Scientist: The target is a Nudix hydrolase domain-containing protein: MIHRRAVRALIITGERDVLLMRIRPPHGGDCFWIAPGGGIEDDETPEAALQRELAEELGLVDFAPGPAVWRRHHIFDWGGRRISQKEEYRIVRADRFDPVMADEAEAKVLDCFRWWPIVDLSGAVERLTPLSLASILESCLRDGAPRELPDEEVLID

The starting antibody Fv, with its heavy chain (HC) and light chain (LC) each numbered sequentially, is: VH: EVQLVESGGGLVQPGRSLRLSCAASGFSLSIYFMHWVRQVPGKGLEWVSGIFDEDDETGYVKSVKGRFTISRDNAKNSLYLQMNSLRAEDTALYYCVKYSFNPELGILILSWGQGTLVTVSS VL: DIQMTQSPSTLSASVGDRVTITCRASQSIGDNLAWYQQKPGKAPKFLIYKASSLARGTPSRFSGSGDGTEFSLTISSLQPDDFATYYCLEPLIDSLTFGQGTKVEIK

This is the structural model for those sequences.
Amino acid sequence: MIHRRAVRALIITGERDVLLMRIRPPHGGDCFWIAPGGGIEDDETPEAALQRELAEELGLVDFAPGPAVWRRHHIFDWGGRRISQKEEYRIVRADRFDPVMADEAEAKVLDCFRWWPIVDLSGAVERLTPLSLASILESCLRDGAPRELPDEEVLID
Amino acid sequence: EVQLVESGGGLVQPGRSLRLSCAASGFSLSIYFMHWVRQVPGKGLEWVSGIFDEDDETGYVKSVKGRFTISRDNAKNSLYLQMNSLRAEDTALYYCVKYSFNPELGILILSWGQGTLVTVSS
Amino acid sequence: DIQMTQSPSTLSASVGDRVTITCRASQSIGDNLAWYQQKPGKAPKFLIYKASSLARGTPSRFSGSGDGTEFSLTISSLQPDDFATYYCLEPLIDSLTFGQGTKVEIK
């Protein structure tokens, strides 16, 4: 089993939009939406990883990194190996921008970016990742970041 | 921008050693799966070696096992291939190759350098 | 060990022809097969993943099919830009298994 850590950015604006990426599975499966982010290096804090990943992936350097608001442990098969990935989701506050996937290889499989009004997330027909995304963001807008993180969401494929 | 730049190729006699380097930029090499792939001029592609977890677990094609060693230096963001006991059949263009790791996409996409030529002949 | 066998090794064709390249795996790989295009002096270029899904920017004249052990790449109407060598590949984290390649040449 390969163990990895990752950080995801819930990038929100003053207009209460969040940036998500639409993924089109091969062979006509249902599309779903994920947050931008990437792996955390061994010596790296989650905050440092977020700074590096958003600069590298989106060219986003002018943002206010916020607290962790959600944790997820995803165990899945990838490339003939079993992966155990622990993720944390952090609020990132930024002005609206037009995102472009900077990694040419990943850009070949990304369907699109979208700024979602947060109020629209609960009505989404396509799967959001994490599944509780709407309630996470609504709670953060109403009450701020939690003083204690919720229990880790475990997803085993 | 993701870039992979190989160096260290050249002309060398059989039985000698070379060390190939790959300098990575635009991503952190420590969190990606990295490979060496070679191509004899005018021939096909052959996987040589890979390094593929946080503990630097490695793999090798049978013909180079025991002679070649893949390694990386995360501080220098560089991948290496130490090639010992070189043979004429090791003559090839050697590519540094990165997997794009995105678990939500469930896909493997290769990013390639431009290659460095190794010629093993008397 | 898995072996990937492409056929033909070389294919002569004219602009406008429909061409089909096959790839056979020695054991089932499901749909974990990619196709790459390579022109002389260049690194391979990503065309198709998961046997049949076109990468963004791959022209619609390219298609892939297959599952298990038998796969094909088809170019519906060959264009001048399509004269190249094509490789099938099973990409795993700990190994890459290539077919021996199919060179598509002008007739």
């Amino acid at each position: 089993m390969i163990h990895r850590r990752a950080v995801r950015a819930l990038i929100i604006t003053g207009e209460r939009d969040v940036l998500l990426m639409r993924i089109r599975p091969p062979h006509g499966g249902d599309c779903f939406w994920i947050a931008p982010g990437g792996g955390i290096e061994d010596d790296e804090t989650p905050e440092a990883a977020l700074q590096r990943e958003l600069a590298e992936e989106l060219g986003l350097v002018d943002f206010a990194p916020g607290p962790a608001v959600w944790r997820r442990h995803h165990i899945f098969d990838w490339g003939g190996r079993r992966i155990s990935q622990k993720e944390e989701y952090r609020i990132v506050r930024a002005d609206r921008f037009d995102p472009v996937m900077a990694d040419e290889a990943e850009a070949k499989v990304l369907d699109c970016f979208r700024w979602w009004p947060i109020v629209d997330l609960s009505g989404a027909v396509e799967r959001l990742t994490p599944l509780s995304l709407a309630s996470i963001l609504e709670s953060c807008l109403r009450d701020g970041a939690p003083r204690e993180l919720p229990d880790e969401e475990v997803l085993i494929d | 921008e993701v870039q992979l730049v190989e160096s260290g190729g050249g002309l060398v006699q059989p039985g000698r050693s070379l060390r190939l380097s790959c300098a990575a930029s635009g991503f952190s090499l420590s969190i990606y799966f990295m490979h060496w792939v070679r191509q004899v001029p005018g021939k096909g592609l052959e996987w040589v070696s890979g390094i593929f977890d946080e503990d630097d677990e490695t793999g090798y094609v049978k013909s180079v096992k025991g002679r070649f060693t893949i390694s990386r230096d995360n501080a220098k963001n560089s991948l290496y291939l130490q090639m010992n006991s070189l043979r004429a059949e090791d003559t090839a263009l050697y590519y540094c190759v990165k997997y794009s790791f995105n678990p939500e996409l469930g896909i493997l996409i290769l990013s390639w350098g431009q290659g460095t030529l190794v010629t093993v002949s008397s | 060990d898995i072996q990937m066998t492409q056929s033909p090794s070389t294919l002569s064709a004219s602009v406008g022809d429909r061409v089909t390249i096959t790839c056979r795996a020695s054991q089932s790989i499901g749909d974990n097969l990619a196709w790459y295009q390579q022109k002389p002096g260049k690194a391979p270029k990503f065309l198709i993943y998961k046997a049949s899904s076109l990468a963004r920017g791959t022209p619609s004249r390219f298609s892939g099919s297959g599952d298990g052990t038998e796969f094909s790449l088809t170019i519906s109407s060959l264009q001048p830009d399509d004269f190249a060598t094509y490789y099938c590949l099973e990409p795993l984290i700990d190994s890459l298994t290539f077919g021996q390649g199919t060179k598509v040449e002008i007739k």

Colleague: All structures and binding outcomes here are predictions from modelled complexes, not measurements.

Scientist: Does HC Ile31→Ser/Glu104→Asp strengthen the binder's hold on the target?

Colleague: No, predicted binding gets weaker. In the starting design, HC Ile31 rests against target Gly39 and Glu41, and its backbone hydrogen-bonds to target Arg4. HC Glu104 touches target Ile34 and forms a salt bridge with target Arg72. Shorter side chains might lose that reach, but the variant has no reliable pose to show it.

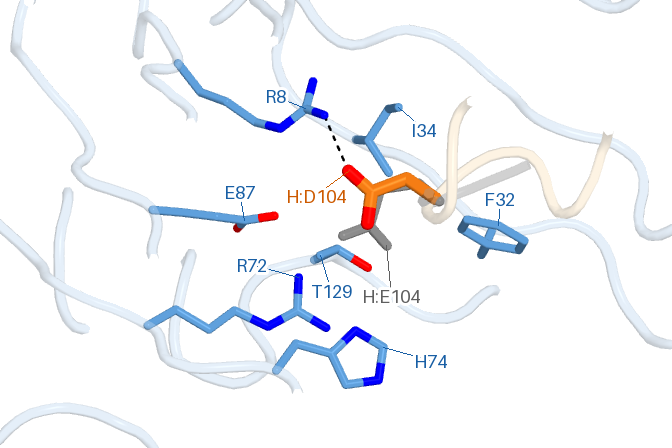
HC Glu104→Asp near target Arg8, Ile34 and Arg72, with the old side chain gray, the new one orange and target residues blue. Only one of the repeated predictions is pictured each time, with dashes for its possible hydrogen bonds; the text follows the consensus of the predictions, so the two can differ.

Scientist: In the model, does HC Pro103→Arg/Glu104→Asp tighten or loosen the complex?

Colleague: It loosens it, so the starting design remains the current lead. HC Pro103 lies against target Phe76 in that design. Replacing a rigid proline while shortening the neighboring acid may unsettle CDR-H3, though the new contacts are too uncertain to interpret.

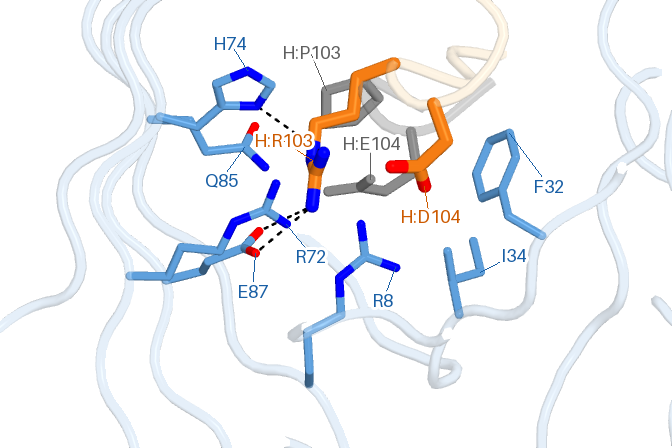
HC Pro103→Arg/Glu104→Asp near target Arg8, Arg72 and His74.

Scientist: Is the HC Phe52→Ile/Leu108→Glu variant predicted to bind more strongly?

Colleague: Yes, much more strongly, and it becomes the current lead. HC Ile52 packs against target Ile2, which the phenylalanine only grazes. HC Glu108 gives up leucine's packing against target Trp78 and Gly79, just brushing the tryptophan. The pose shifts, adding hydrogen bonds from HC Tyr99 to target Trp78 and HC Tyr32 to target Glu41, while those from HC Ser28 and Ile31 disappear. Neither substitution can take sole credit.

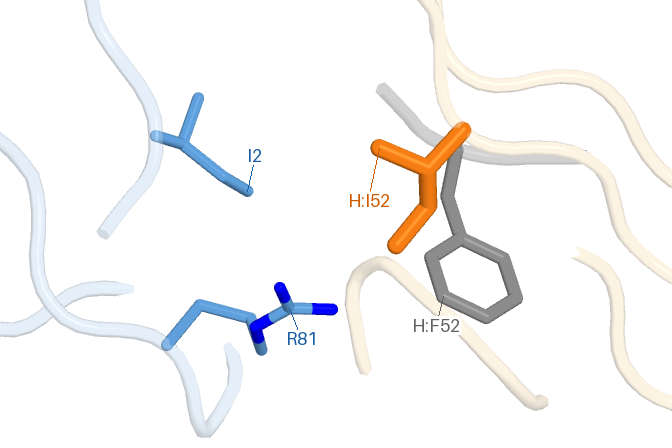
HC Phe52→Ile near target Ile2 and Arg81, with the old binder laid onto the new pose.

Scientist: Does HC Ser28→Asp/LC Ala55→Tyr strengthen binding?

Colleague: No, it is predicted to weaken. HC position 28 only skims target Glu41 either way, and LC Tyr55 packs against target Lys108 in place of alanine's backbone hydrogen bond. HC Tyr32 loses its hydrogen bond, and LC Arg56 its salt bridge to target Glu104. Placing another acid near target Glu41 may add repulsion.

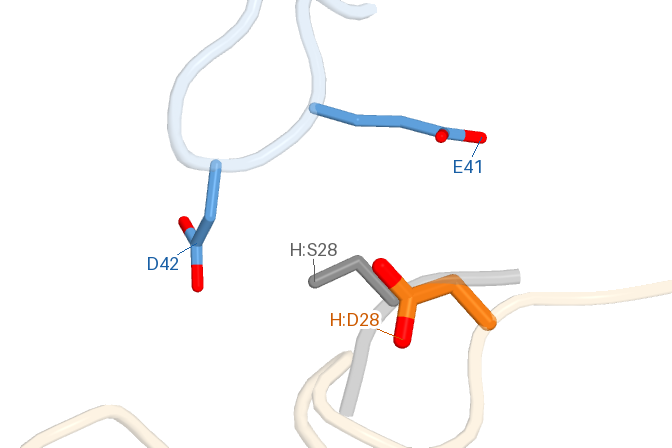
HC Ser28→Asp near target Glu41 and Asp42.

Scientist: Does HC Ile31→Met/Asn102→Tyr tighten or loosen the modelled complex?

Colleague: It loosens it. HC Met31 keeps isoleucine's contacts with target Glu41 and Asp42 and adds target Ile40. HC Tyr102 trades asparagine's hydrogen bond to target Glu106 for packing against target Ala105, and the HC Tyr32 hydrogen bond goes too. The added packing apparently cannot repay the lost polar contacts.

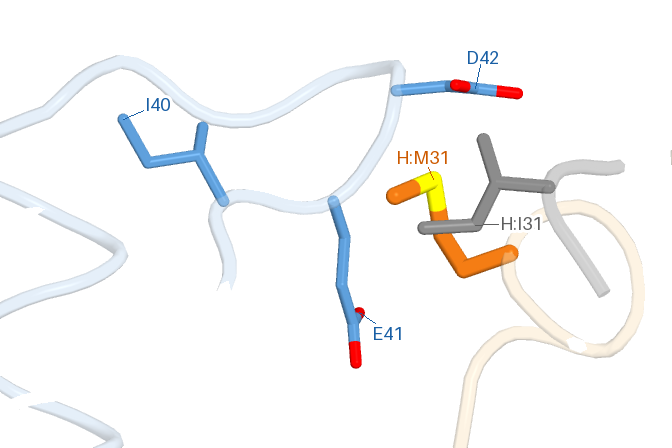
HC Ile31→Met beside target Ile40, Glu41 and Asp42.

Scientist: Is the HC Tyr99→Pro/Glu104→Asn variant expected to bind more strongly?

Colleague: No, it appears to bind far more weakly. In the current lead, HC Tyr99 hydrogen-bonds to target Trp78, and HC Glu104 pairs with target Arg4 and Arg8. Proline removes the hydroxyl and constrains the backbone, while neutral asparagine cannot form salt bridges. Either could matter, but the variant cannot be placed with confidence.

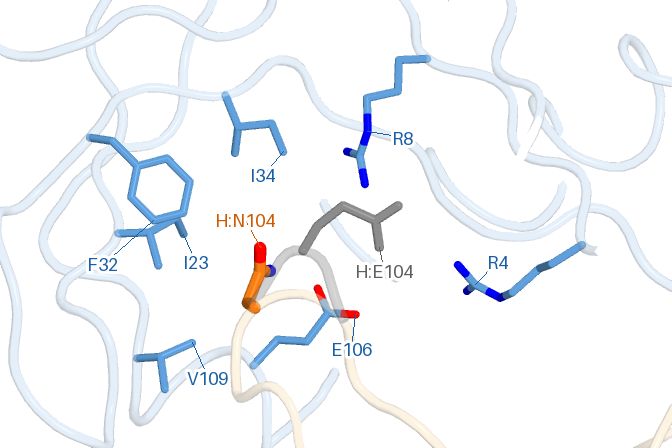
HC Glu104→Asn near target Arg4, Arg8 and Ile34, with the variant laid onto the earlier pose.

Scientist: Does HC Glu108→Ala strengthen the hold on the target?

Colleague: No, predicted binding gets much weaker. Alanine packs against target Trp78, which glutamate hardly touches, yet the hydrogen bonds from HC Tyr32 to target Glu41 and HC Asn102 to target Glu106 vanish. This lone substitution shows that glutamate matters here, although its direct contacts don't explain why. It may help position the loop.

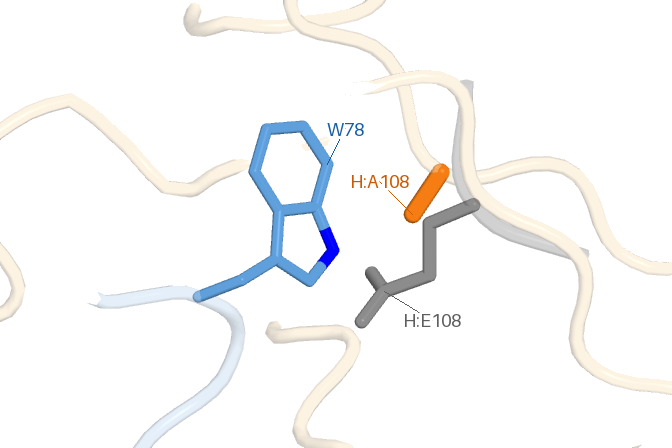
HC Glu108→Ala beside target Trp78.

Scientist: In the model, does HC Glu104→Asp/Glu108→Asp tighten or loosen the complex?

Colleague: It loosens it greatly. HC Asp104 keeps the salt bridge to target Arg8 but loses glutamate's links to target Arg4 and Gln85. HC Asp108 makes fuller contact with target Trp78, and LC Arg56 loses its salt bridge. Both charges are preserved, so side-chain geometry probably matters at one or both positions.

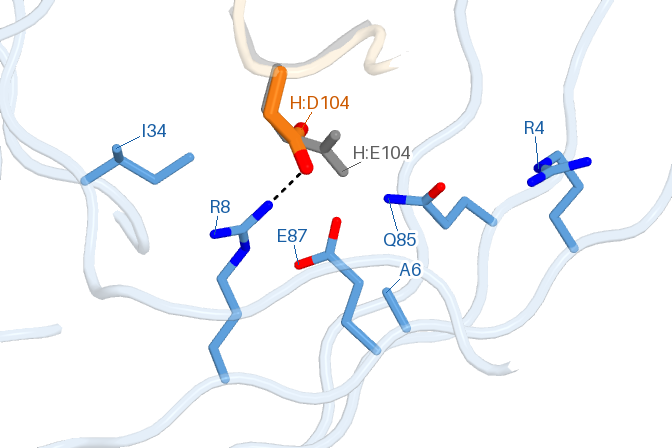
HC Glu104→Asp near target Arg4, Arg8 and Gln85.

Scientist: Is the variant with only HC Pro103→Arg predicted to bind more strongly?

Colleague: Yes, it appears stronger and becomes the current lead. Arginine retains proline's packing against target Phe76 and Trp78, exchanges target Arg4 for His74, and forms a salt bridge with target Asp157. Its long stem and charged tip seem to suit an aromatic patch with an acid nearby, outweighing hydrogen bonds lost elsewhere.

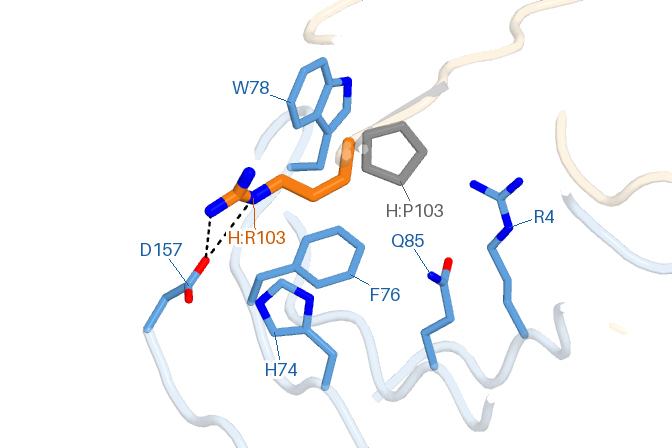
HC Pro103→Arg among target His74, Phe76, Trp78 and Asp157.

Scientist: Does HC Ile52→Glu/Phe101→Glu strengthen binding?

Colleague: No, computed binding falls sharply. In the current lead, HC Phe101 nestles among target Arg4, Phe76, Trp78 and Ile83, while HC Ile52 lightly touches target Ile2 and Arg81. Burying acids against largely nonpolar surfaces is probably costly, though no dependable pose emerges for this variant.

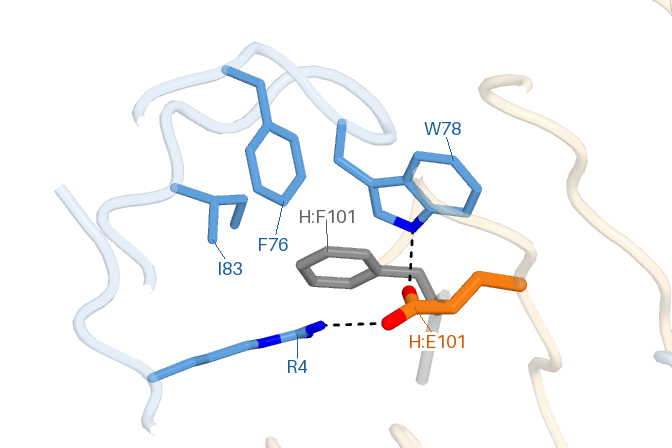
HC Phe101→Glu with target Arg4, Phe76, Trp78 and Ile83.

Scientist: Does HC Tyr99→Phe/LC Ser53→Phe tighten or loosen the modelled complex?

Colleague: Neither, so the current lead stays. HC Phe99 still packs against target Trp78 but lacks tyrosine's hydrogen bond. LC Phe53 lies against target Pro26 and His27, which serine scarcely reaches. A loss and a gain may cancel, or both may be unimportant.

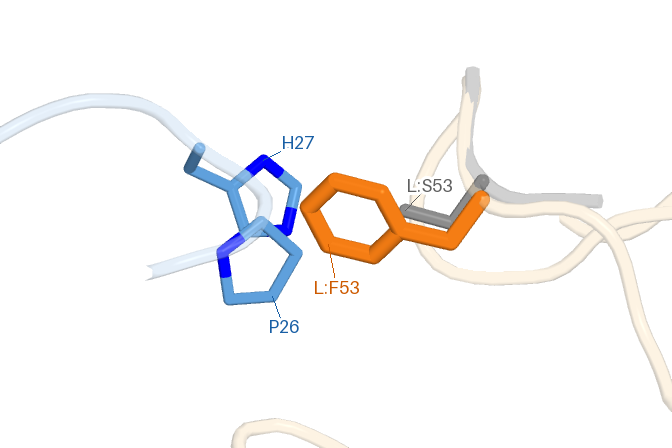
LC Ser53→Phe beside target Pro26 and His27.

Scientist: Is the HC Phe101→Trp variant predicted to bind more strongly?

Colleague: No, far more weakly. Tryptophan keeps phenylalanine's contacts with target Phe76, Trp78 and Ile83 but loses target Arg4. HC Tyr99 and LC Lys50 also stop packing against target Trp78, and HC Glu104 loses its hydrogen bond to target Gln85. The larger ring seems to disturb its neighbors, suggesting that this site selects for size as well as hydrophobicity.

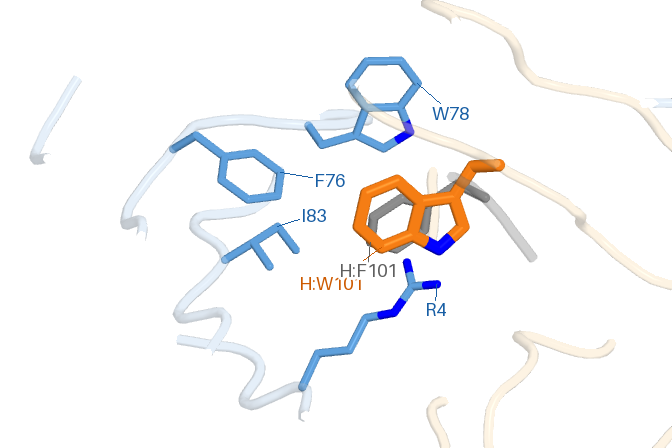
HC Phe101→Trp among target Arg4, Phe76, Trp78 and Ile83.

Scientist: Does HC Tyr32→Asp/Glu104→Asp strengthen the binder's hold?

Colleague: Yes, predicted binding strengthens, and this becomes the current lead. HC Asp32 has no stable target contact, whereas tyrosine hydrogen-bonds to target Asp42. HC Asp104 gives up target Gln85 but bridges to target Arg72 as well as Arg8, and HC Glu54 gains a hydrogen bond to the backbone of target His3. HC Asp104 also appears in earlier, poorer variants, so its value may depend on its surroundings, or HC Asp32 may supply the gain.

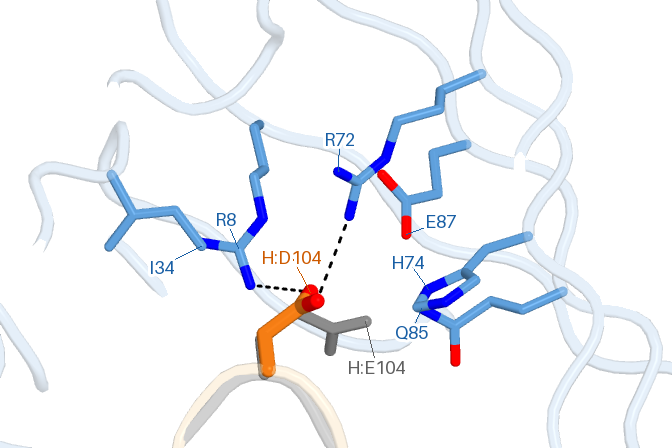
HC Glu104→Asp near target Arg8, Arg72 and Gln85.

Scientist: In the model, does HC Ile31→Val/LC Ile93→Thr tighten or loosen the complex?

Colleague: It loosens it greatly. HC Val31 hardly reaches target Arg4, which isoleucine packs against. LC Thr93 preserves the backbone hydrogen bond with target Gly79 and the contact with target Arg81, but loses target Ile2. Both substitutions trim nonpolar surface, so lost packing is a plausible cause, with each one's share unknown.

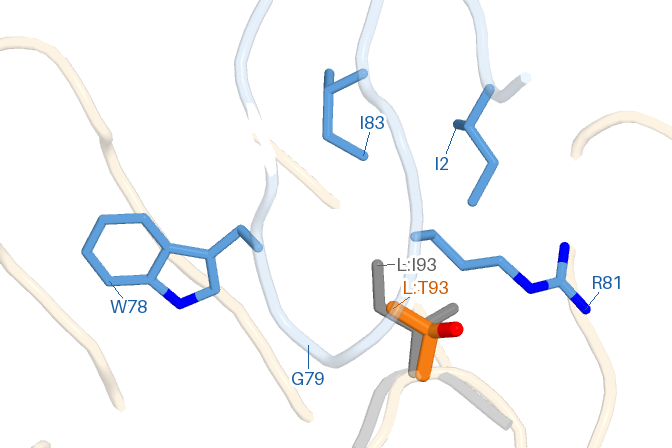
LC Ile93→Thr near target Ile2, Gly79 and Arg81.

Scientist: Is the HC Ser28→Thr variant expected to bind more strongly?

Colleague: No, it appears comparable and is not carried forward. HC Ser28 hydrogen-bonds through its backbone to target Glu41, while threonine only grazes that residue. The bond therefore seems to contribute little.

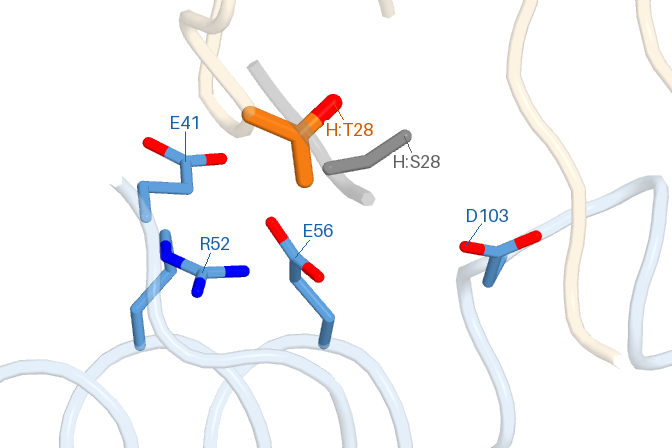
HC Ser28→Thr near target Glu41, Arg52 and Glu56.

Scientist: Does HC Glu54→Asp strengthen binding?

Colleague: No, predicted binding stays roughly where it is, and the current lead stands. Both acids hydrogen-bond to the backbone of target His3. Aspartate loses the packing against that residue, while CDR-H1 gains contacts with target Glu41 and Asp42. Either length seems acceptable.

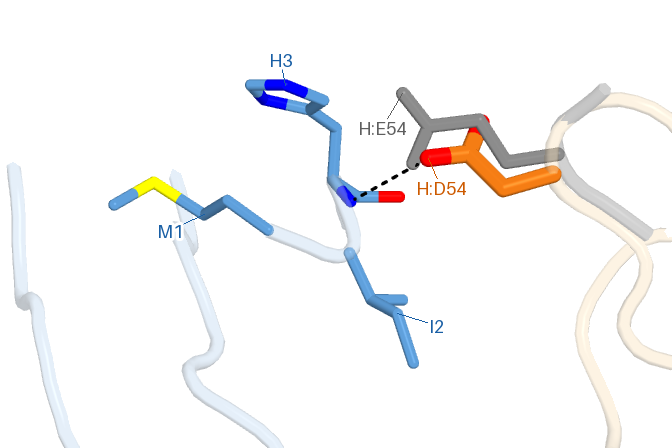
HC Glu54→Asp beside target Met1, Ile2 and His3.

Scientist: Does HC Phe27→Ala/LC Asp31→Met tighten or loosen the modelled complex?

Colleague: Neither, and the pair is not kept. HC Ala27 packs against target Glu56, which phenylalanine only brushes, and LC Met31 loses aspartate's faint contact with target His27. The HC Glu54 hydrogen bond also disappears. Both substituted positions seem peripheral.

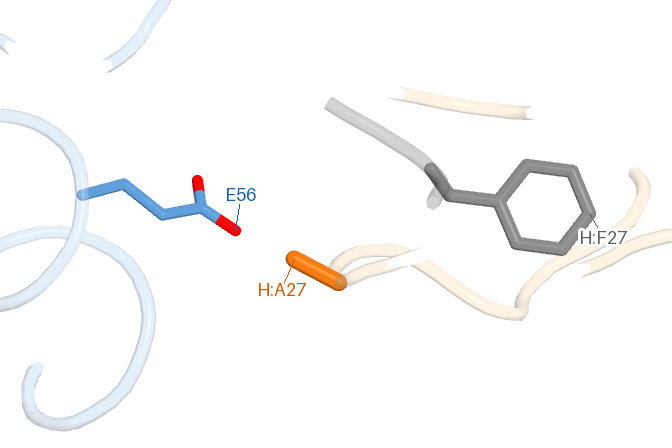
HC Phe27→Ala near target Glu56, with the old binder laid onto the new pose.

Scientist: Which design comes out best overall?

Colleague: The one carrying HC Tyr32→Asp/Phe52→Ile/Pro103→Arg/Glu104→Asp/Leu108→Glu, with LC unchanged. Its interface is confidently modelled, and it is predicted to bind far more strongly than the start. Its sequence is: VH: EVQLVESGGGLVQPGRSLRLSCAASGFSLSIDFMHWVRQVPGKGLEWVSGIIDEDDETGYVKSVKGRFTISRDNAKNSLYLQMNSLRAEDTALYYCVKYSFNRDLGIEILSWGQGTLVTVSS VL: DIQMTQSPSTLSASVGDRVTITCRASQSIGDNLAWYQQKPGKAPKFLIYKASSLARGTPSRFSGSGDGTEFSLTISSLQPDDFATYYCLEPLIDSLTFGQGTKVEIK

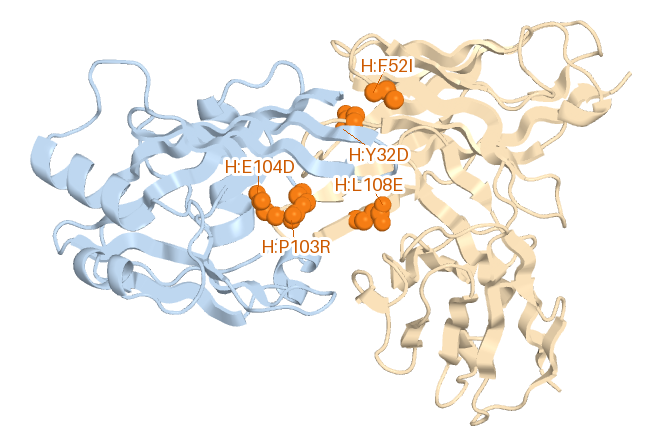
The whole final complex, with the target pale blue, the binder pale orange and side chains that differ from the start as orange spheres.

Scientist: What does this target want from a binder?

Colleague: The predictions favor a CDR-H3 fitted around target Phe76 and Trp78. That means a phenylalanine-sized ring at HC 101, an aromatic at HC 99, and arginine at HC 103 reaching target Asp157. They favor an acid at HC 104 facing target Arg8 and Arg72, its best length apparently depending on context, and glutamate at HC 108 despite its sparse contacts.

Around that core, the best design has HC Ile31 against target Arg4, and HC Ile52 and LC Ile93 against target Ile2, although the evidence for these nonpolar side chains comes from paired substitutions. HC 27 and 54 and LC 31 and 53 look more tolerant.

The predictions argue most directly against tryptophan at HC 101 and alanine at HC 108. Paired variants also caution against placing acids on the nonpolar patch, trimming the isoleucines, and combining proline at HC 99 with a neutral HC 104.